Student: The target is the bacterial ribonuclease VapC: MIFVDASALIAIITGEPGADLLADRLESDVDRLCSAMSVWETVAGLSRSYSFAPAAAQLHVERFRAALRLRLVVMGEVEMNLALEAYGRYGRGCHKAALNMGNCFAYGCARAHGARLLYLGEDFAQTDLAWAE

The starting nanobody, numbered sequentially, is: EVQLVESGGGLVQPGGSLRLSCAASGGIDDLSMMGWFRQAPGKEREFVAAIIWADGSTAYADSVKGRFTISADNSKNTAYLQMNSLKPEDTAVYYCAKRGVLRGPDWGQGTLVTVSS

The predicted pose of the binder on its target:
Amino acid sequence: MIFVDASALIAIITGEPGADLLADRLESDVDRLCSAMSVWETVAGLSRSYSFAPAAAQLHVERFRAALRLRLVVMGEVEMNLALEAYGRYGRGCHKAALNMGNCFAYGCARAHGARLLYLGEDFAQTDLAWAE
Amino acid sequence: EVQLVESGGGLVQPGGSLRLSCAASGGIDDLSMMGWFRQAPGKEREFVAAIIWADGSTAYADSVKGRFTISADNSKNTAYLQMNSLKPEDTAVYYCAKRGVLRGPDWGQGTLVTVSS
């Protein structure tokens, strides 16, 4: 079970360096999760980095979600409590990982479902959800 | 594996126009994004323009907006970059790229565009 962070989904859609490794990891498990926040952040990221209109970016992300069979999970009280725990432990001002709100909810969702966290970059690599082979 | 064949590069005067073409050997679908990147001497490769194959939505770097137009011909599996009002700072090797669902990008070999008097 893999929870896909926006950083990984953006990298996969755009083909950033490291995207092939993320694709290998994603292909290793057919049980794939995302959240409304991950989708929103992916659309916003494509809109800012490539100047796609938000509606065009949203349609493209929706096609990717369908093709990759990403199941959208609810962010409820359990996920909120785990995201707040992540903020206290790894948040900006508390830890070198310096997790923001979106990071903390990705962490919380992954922990709530017992999923591995798929990401690109340094933030999550400095947490207890760092990807291990 | 997709092969990308680029054409249309060359020498042009400032204010001139060129049209670049990128023909793909196959493997283009609704999840495909095709684009152009460029690399000037001593600089990193930078984004120029992209098109979403499914609906023709386009995006441009700020430096080329209003001057460059990306388009696609689905029947020929070909993307085009129309470059108008060319400036010396547009001088670079232009690379076509194709991005699929999980893999890529696939890159062309590059075509040199020189803008000089």

Tutor: All structures and outcomes here are computed, not measured, with each effect coming from a comparison of predicted interfaces.

Student: What happens with S32L and G104H together?

Tutor: Ser32 in CDR1 has no stable target contact, while Gly104 in CDR3 grazes the target's Gly15 and Asp20. This candidate is a much poorer predicted binder than the start. It has no reliable placement, and neither mutation can be singled out.

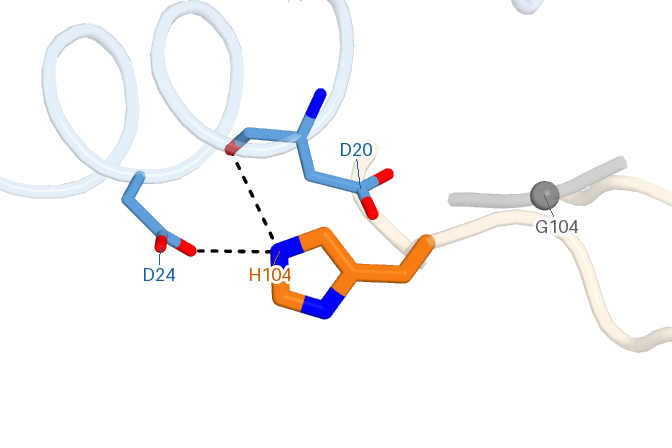
G104H near target Asp20 and Asp24, with the old side chain gray, the new one orange and target residues blue. Here and below, any dashes link polar atoms that lie close in one sampled model; some don't hold up in repeat predictions, and the text doesn't count them.

Student: What about A54D with D55A, in CDR2?

Tutor: Ala54 rests against the target's Arg63, and Asp55 forms a salt bridge with it. The pair underperforms in silico, with an uncertain pose. Perhaps the negative charge cannot serve Arg63 as well from the neighboring position.

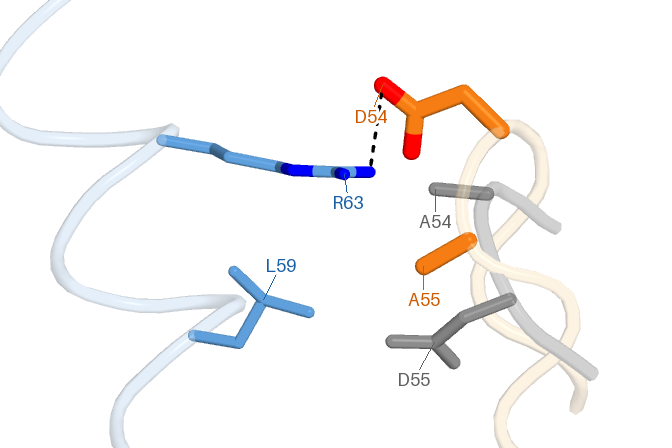
A54D and D55A with target Leu59 and Arg63.

Student: And D55T with G104N?

Tutor: These replace the salt-bridging aspartate and the glycine beside target Asp20. The candidate is expected to be a far weaker binder. No dependable pose emerges, and either the lost charge or the added bulk could be responsible.

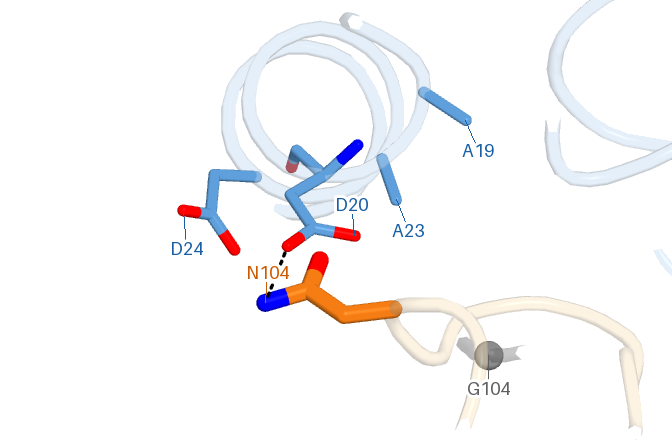
G104N with target Asp20, Ala23 and Asp24.

Student: How does A50G fare?

Tutor: Ala50 in CDR2 brushes the target's Phe52. The mutant is a poorer predicted binder. Gly50 makes no lasting contact, and the binder's Leu31 loses target Phe64, so even a methyl group may help seat the nanobody.

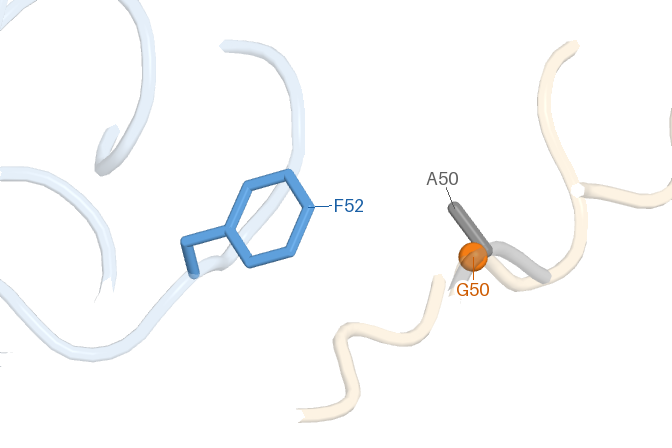
A50G beside target Phe52.

Student: What does L31Y do?

Tutor: Leu31 in CDR1 lies against Arg63, Phe64 and Ala67 on a target helix. The candidate underperforms badly in silico. Its placement is unreliable, but tyrosine may be too large and polar for this patch.

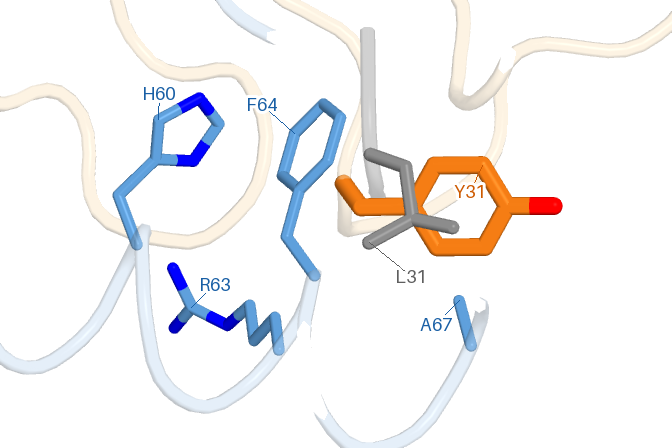
L31Y with target His60, Arg63, Phe64 and Ala67.

Student: And G104Y alone?

Tutor: It replaces the glycine skimming target Gly15 and Asp20, and gives a much poorer predicted binder with no trustworthy pose. Since every candidate with a side chain here does badly, the loop probably needs glycine's small size or backbone freedom.

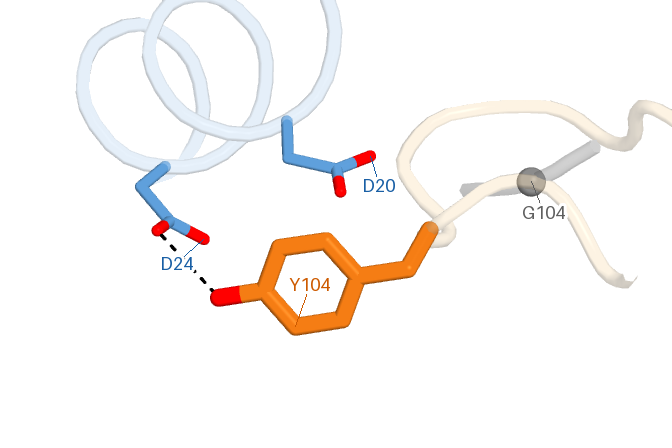
G104Y near target Asp20 and Asp24.

Student: What about A54Y?

Tutor: Ala54 is the small residue against target Arg63. We expect a weaker binder, and the model cannot place it with confidence. As with aspartate, something larger may disturb the fit around the arginine.

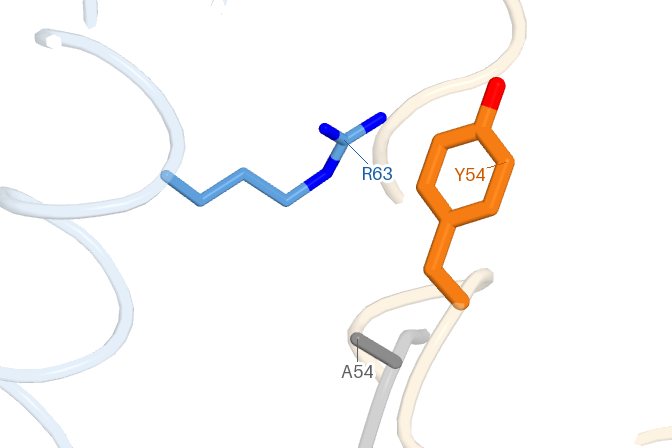
A54Y beside target Arg63.

Student: How does I52P turn out?

Tutor: The binder's Ile52, in CDR2, nestles against the target's Phe52 and His60. Proline makes a far poorer predicted binder, without a settled pose. It offers less hydrophobic reach and removes a backbone NH, possibly distorting the loop.

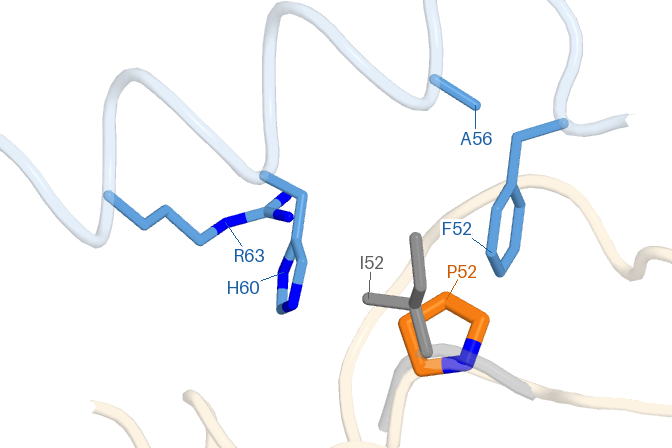
I52P laid onto the earlier design's pose, with target Phe52, Ala56, His60 and Arg63.

Student: Suppose we combine L31T and D55S?

Tutor: Leu31 covers target Arg63, Phe64 and Ala67, and Asp55 pairs with Arg63. This combination underperforms in silico. Thr31 keeps Arg63 and Phe64, with the binder's Val101 picking up Ala67, while Ser55 only grazes Arg63. Reduced hydrophobic coverage and the missing salt bridge could both contribute.

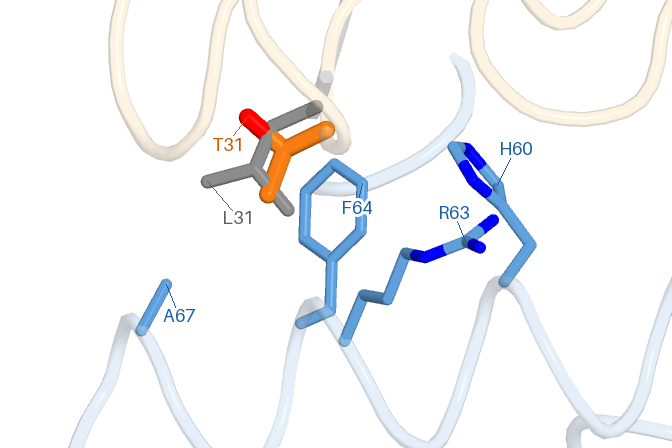
L31T with target His60, Arg63, Phe64 and Ala67.

Student: What about R99K with R103Y, in CDR3?

Tutor: Arg99 hydrogen-bonds to the backbone of target Ile12 and touches Thr14 and Gly15. Arg103 bonds to Asp20's backbone, touches Ala23 and forms salt bridges with Asp24 and Glu27. The candidate is a much better predicted binder and becomes the running best.

Lys99 keeps the arginine's contacts and adds target Ile13. Tyr103 lies along Asp20, Ala23 and Glu27, hydrogen-bonding to Asp24 and Glu27. A ring that covers the helix while still bonding to its acids may suit it better than a charge, though the mutations share the credit.

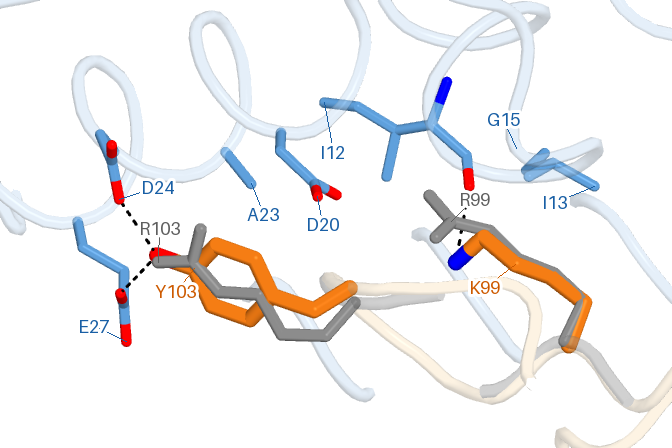
R99K and R103Y with target Ile12, Ile13, Gly15, Asp20, Ala23, Asp24 and Glu27.

Student: From there, what do I52K and S57G do?

Tutor: Ile52 contacts target Phe52 and His60, and Ser57, also in CDR2, lightly touches Phe52 and Ala56. The pair falls far below the running best in silico, with no convincing pose. Burying a charge against Phe52 may be costly, but glycine could also loosen the loop.

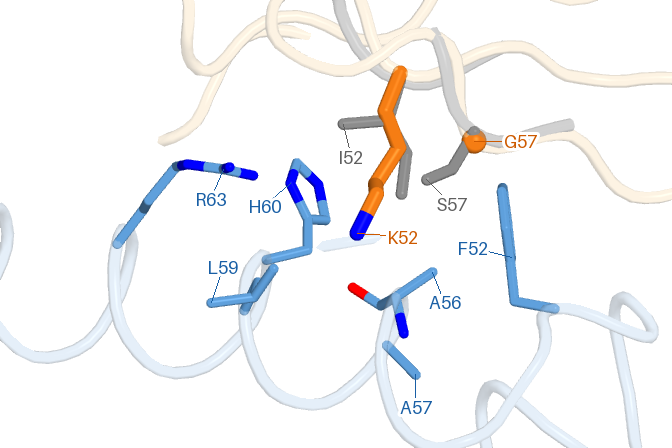
I52K and S57G laid onto the earlier design's pose, with target Phe52, Ala56, His60 and Arg63.

Student: And A59G?

Tutor: Ala59 in CDR2 sits against the target's Ser51 and Phe52. This one is expected to be a stronger binder, so it is carried forward. Gly59 only brushes target Tyr50, Ser51 and Phe52, but the binder's Tyr60 gains a backbone hydrogen bond to Ser51. Removing the methyl probably lets the backbone move closer.

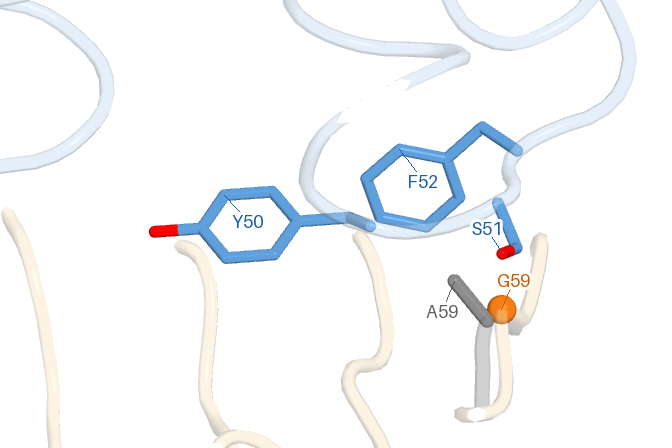
A59G with target Tyr50, Ser51 and Phe52.

Student: How does V101I compare?

Tutor: In the running best, Val101 in CDR3 leans on target Leu68. Predicted binding is about the same, so valine stays. Ile101 also reaches Phe64 and Ala67, showing that extra contact need not bring a gain.

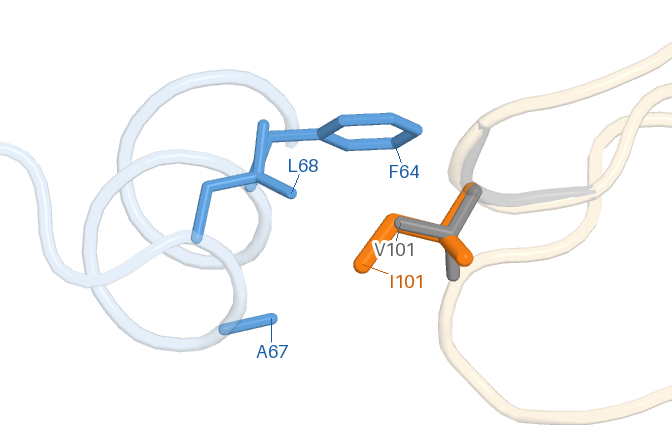
V101I with target Phe64, Ala67 and Leu68.

Student: What about S32Y with L102Y?

Tutor: Ser32 now grazes target His60, and Leu102 in CDR3 fits against Ala23, Glu27 and Leu68. The result is a poorer predicted binder. Tyr32 still just grazes His60, while Tyr102 gives up leucine's contacts and merely skims Asp20. The binder's Gly100 gains a backbone hydrogen bond with target Ile13, but Lys99 loses Ile12, Ile13 and Gly15. The ring at 102 may displace CDR3, although that mutation is not isolated.

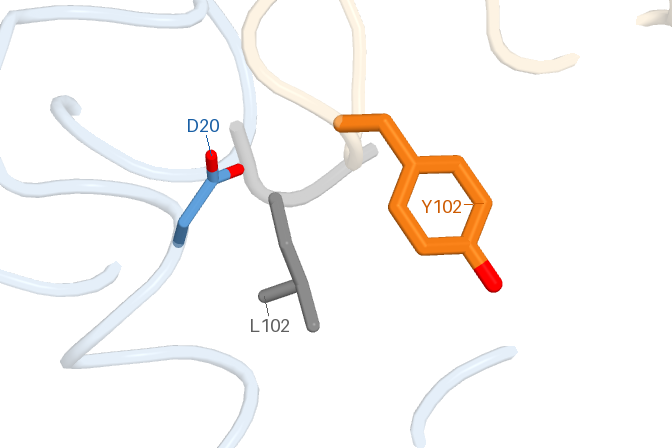
L102Y near target Asp20, with the old binder laid onto the new pose.

Student: Does D30E change anything?

Tutor: Asp30 in CDR1 makes glancing contact with target Arg63. The candidate performs about equally in silico and is not kept. Glu30 is just as marginal, which suggests the position lies at the interface's edge.

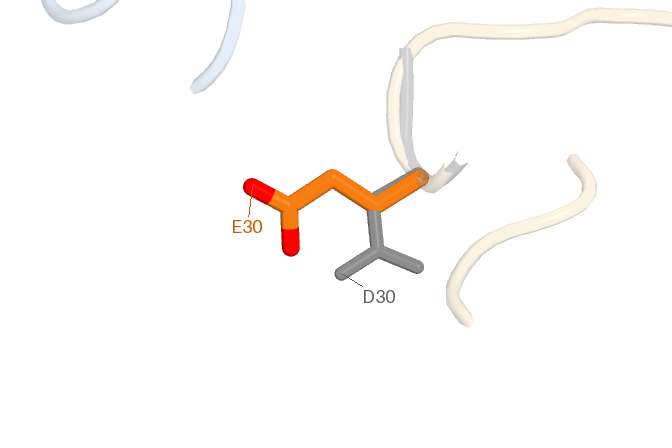
D30E, with no target residue close enough to be drawn.

Student: And V101L?

Tutor: Again this replaces the valine against target Leu68. It outperforms the running best in silico and takes its place. Leu101 meets Phe64, Ala67 and Leu68, just as isoleucine does, so the contacts alone do not explain the difference. Branching farther from the backbone may give a better fit.

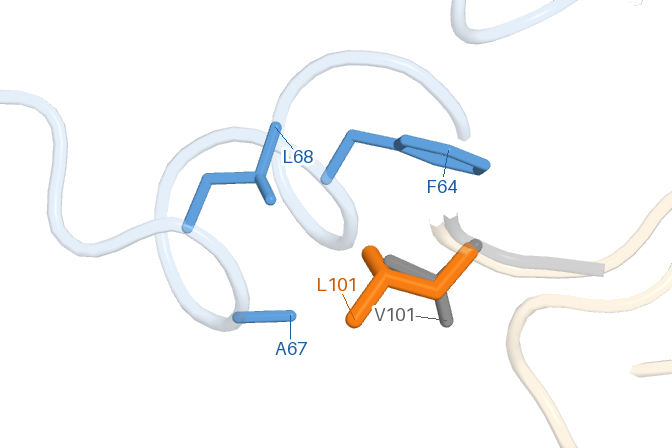
V101L with target Phe64, Ala67 and Leu68.

Student: What happens with I52Y?

Tutor: Ile52 still rests on target Phe52 and His60. Tyrosine is expected to make a weaker binder. It keeps both and adds Ala56, but the binder's Met33 loses target Tyr50, and Tyr103 no longer lies snugly against Asp24. The larger ring may nudge the whole nanobody.

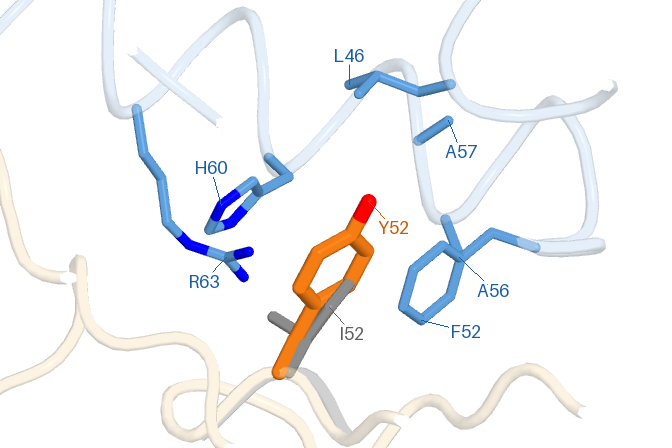
I52Y with target Phe52, Ala56, His60 and Arg63.

Student: And S57F?

Tutor: Ser57 lightly touches target Phe52 and Ala56. Predicted binding is essentially unchanged, and serine stays. Phe57 settles against Ala56, but that small surface apparently offers little.

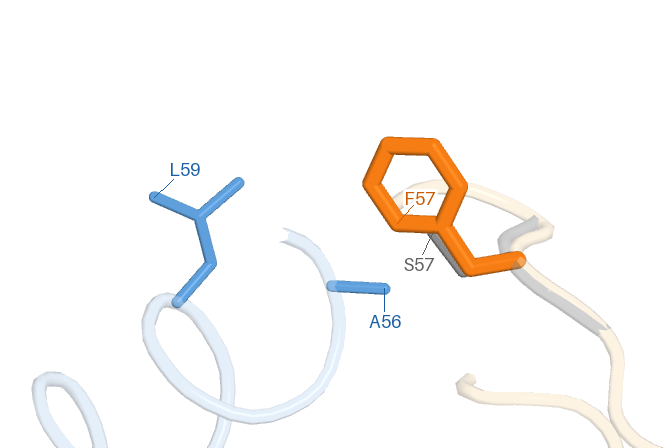
S57F with target Ala56 and Leu59.

Student: Which design is best overall?

Tutor: The one carrying A59G, R99K, V101L and R103Y, a far better predicted binder than the start, with a confidently modelled interface: EVQLVESGGGLVQPGGSLRLSCAASGGIDDLSMMGWFRQAPGKEREFVAAIIWADGSTGYADSVKGRFTISADNSKNTAYLQMNSLKPEDTAVYYCAKKGLLYGPDWGQGTLVTVSS

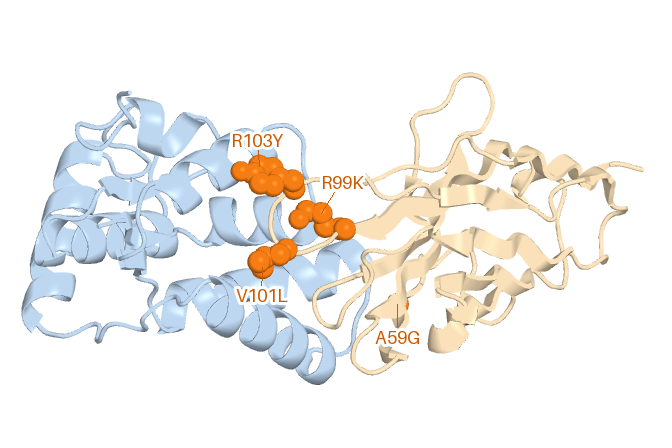
The final complex, with the target pale blue, the binder pale orange and side chains that differ from the start as orange spheres.

Student: So what does this target want from a binder?

Tutor: The predictions favor medium-sized aliphatic side chains on its hydrophobic surfaces: Leu31 and Leu101 around target Phe64 and Ala67, Leu102 against Ala23 and Leu68, and Ile52 against Phe52 and His60. The binder's Met33, Phe47 and Ala50 complete the cover over target Tyr50 and Phe52.

For polar contacts, they favor Lys99 at the target's Ile12 backbone together with Tyr103 bonding to Asp24 and Glu27, and they retain Asp55 opposite Arg63. Where the chains come close, small residues are preferred: Ala54, Gly59 beside target Ser51, and Gly104, whose backbone bonds to target Asp20.

They argue against tyrosine at binder positions 31, 52, 54 and 104, proline at 52 and glycine at 50. Less certainly, since these mutations come in pairs, avoid lysine at 52, tyrosine at 102 and losing the acid at 55.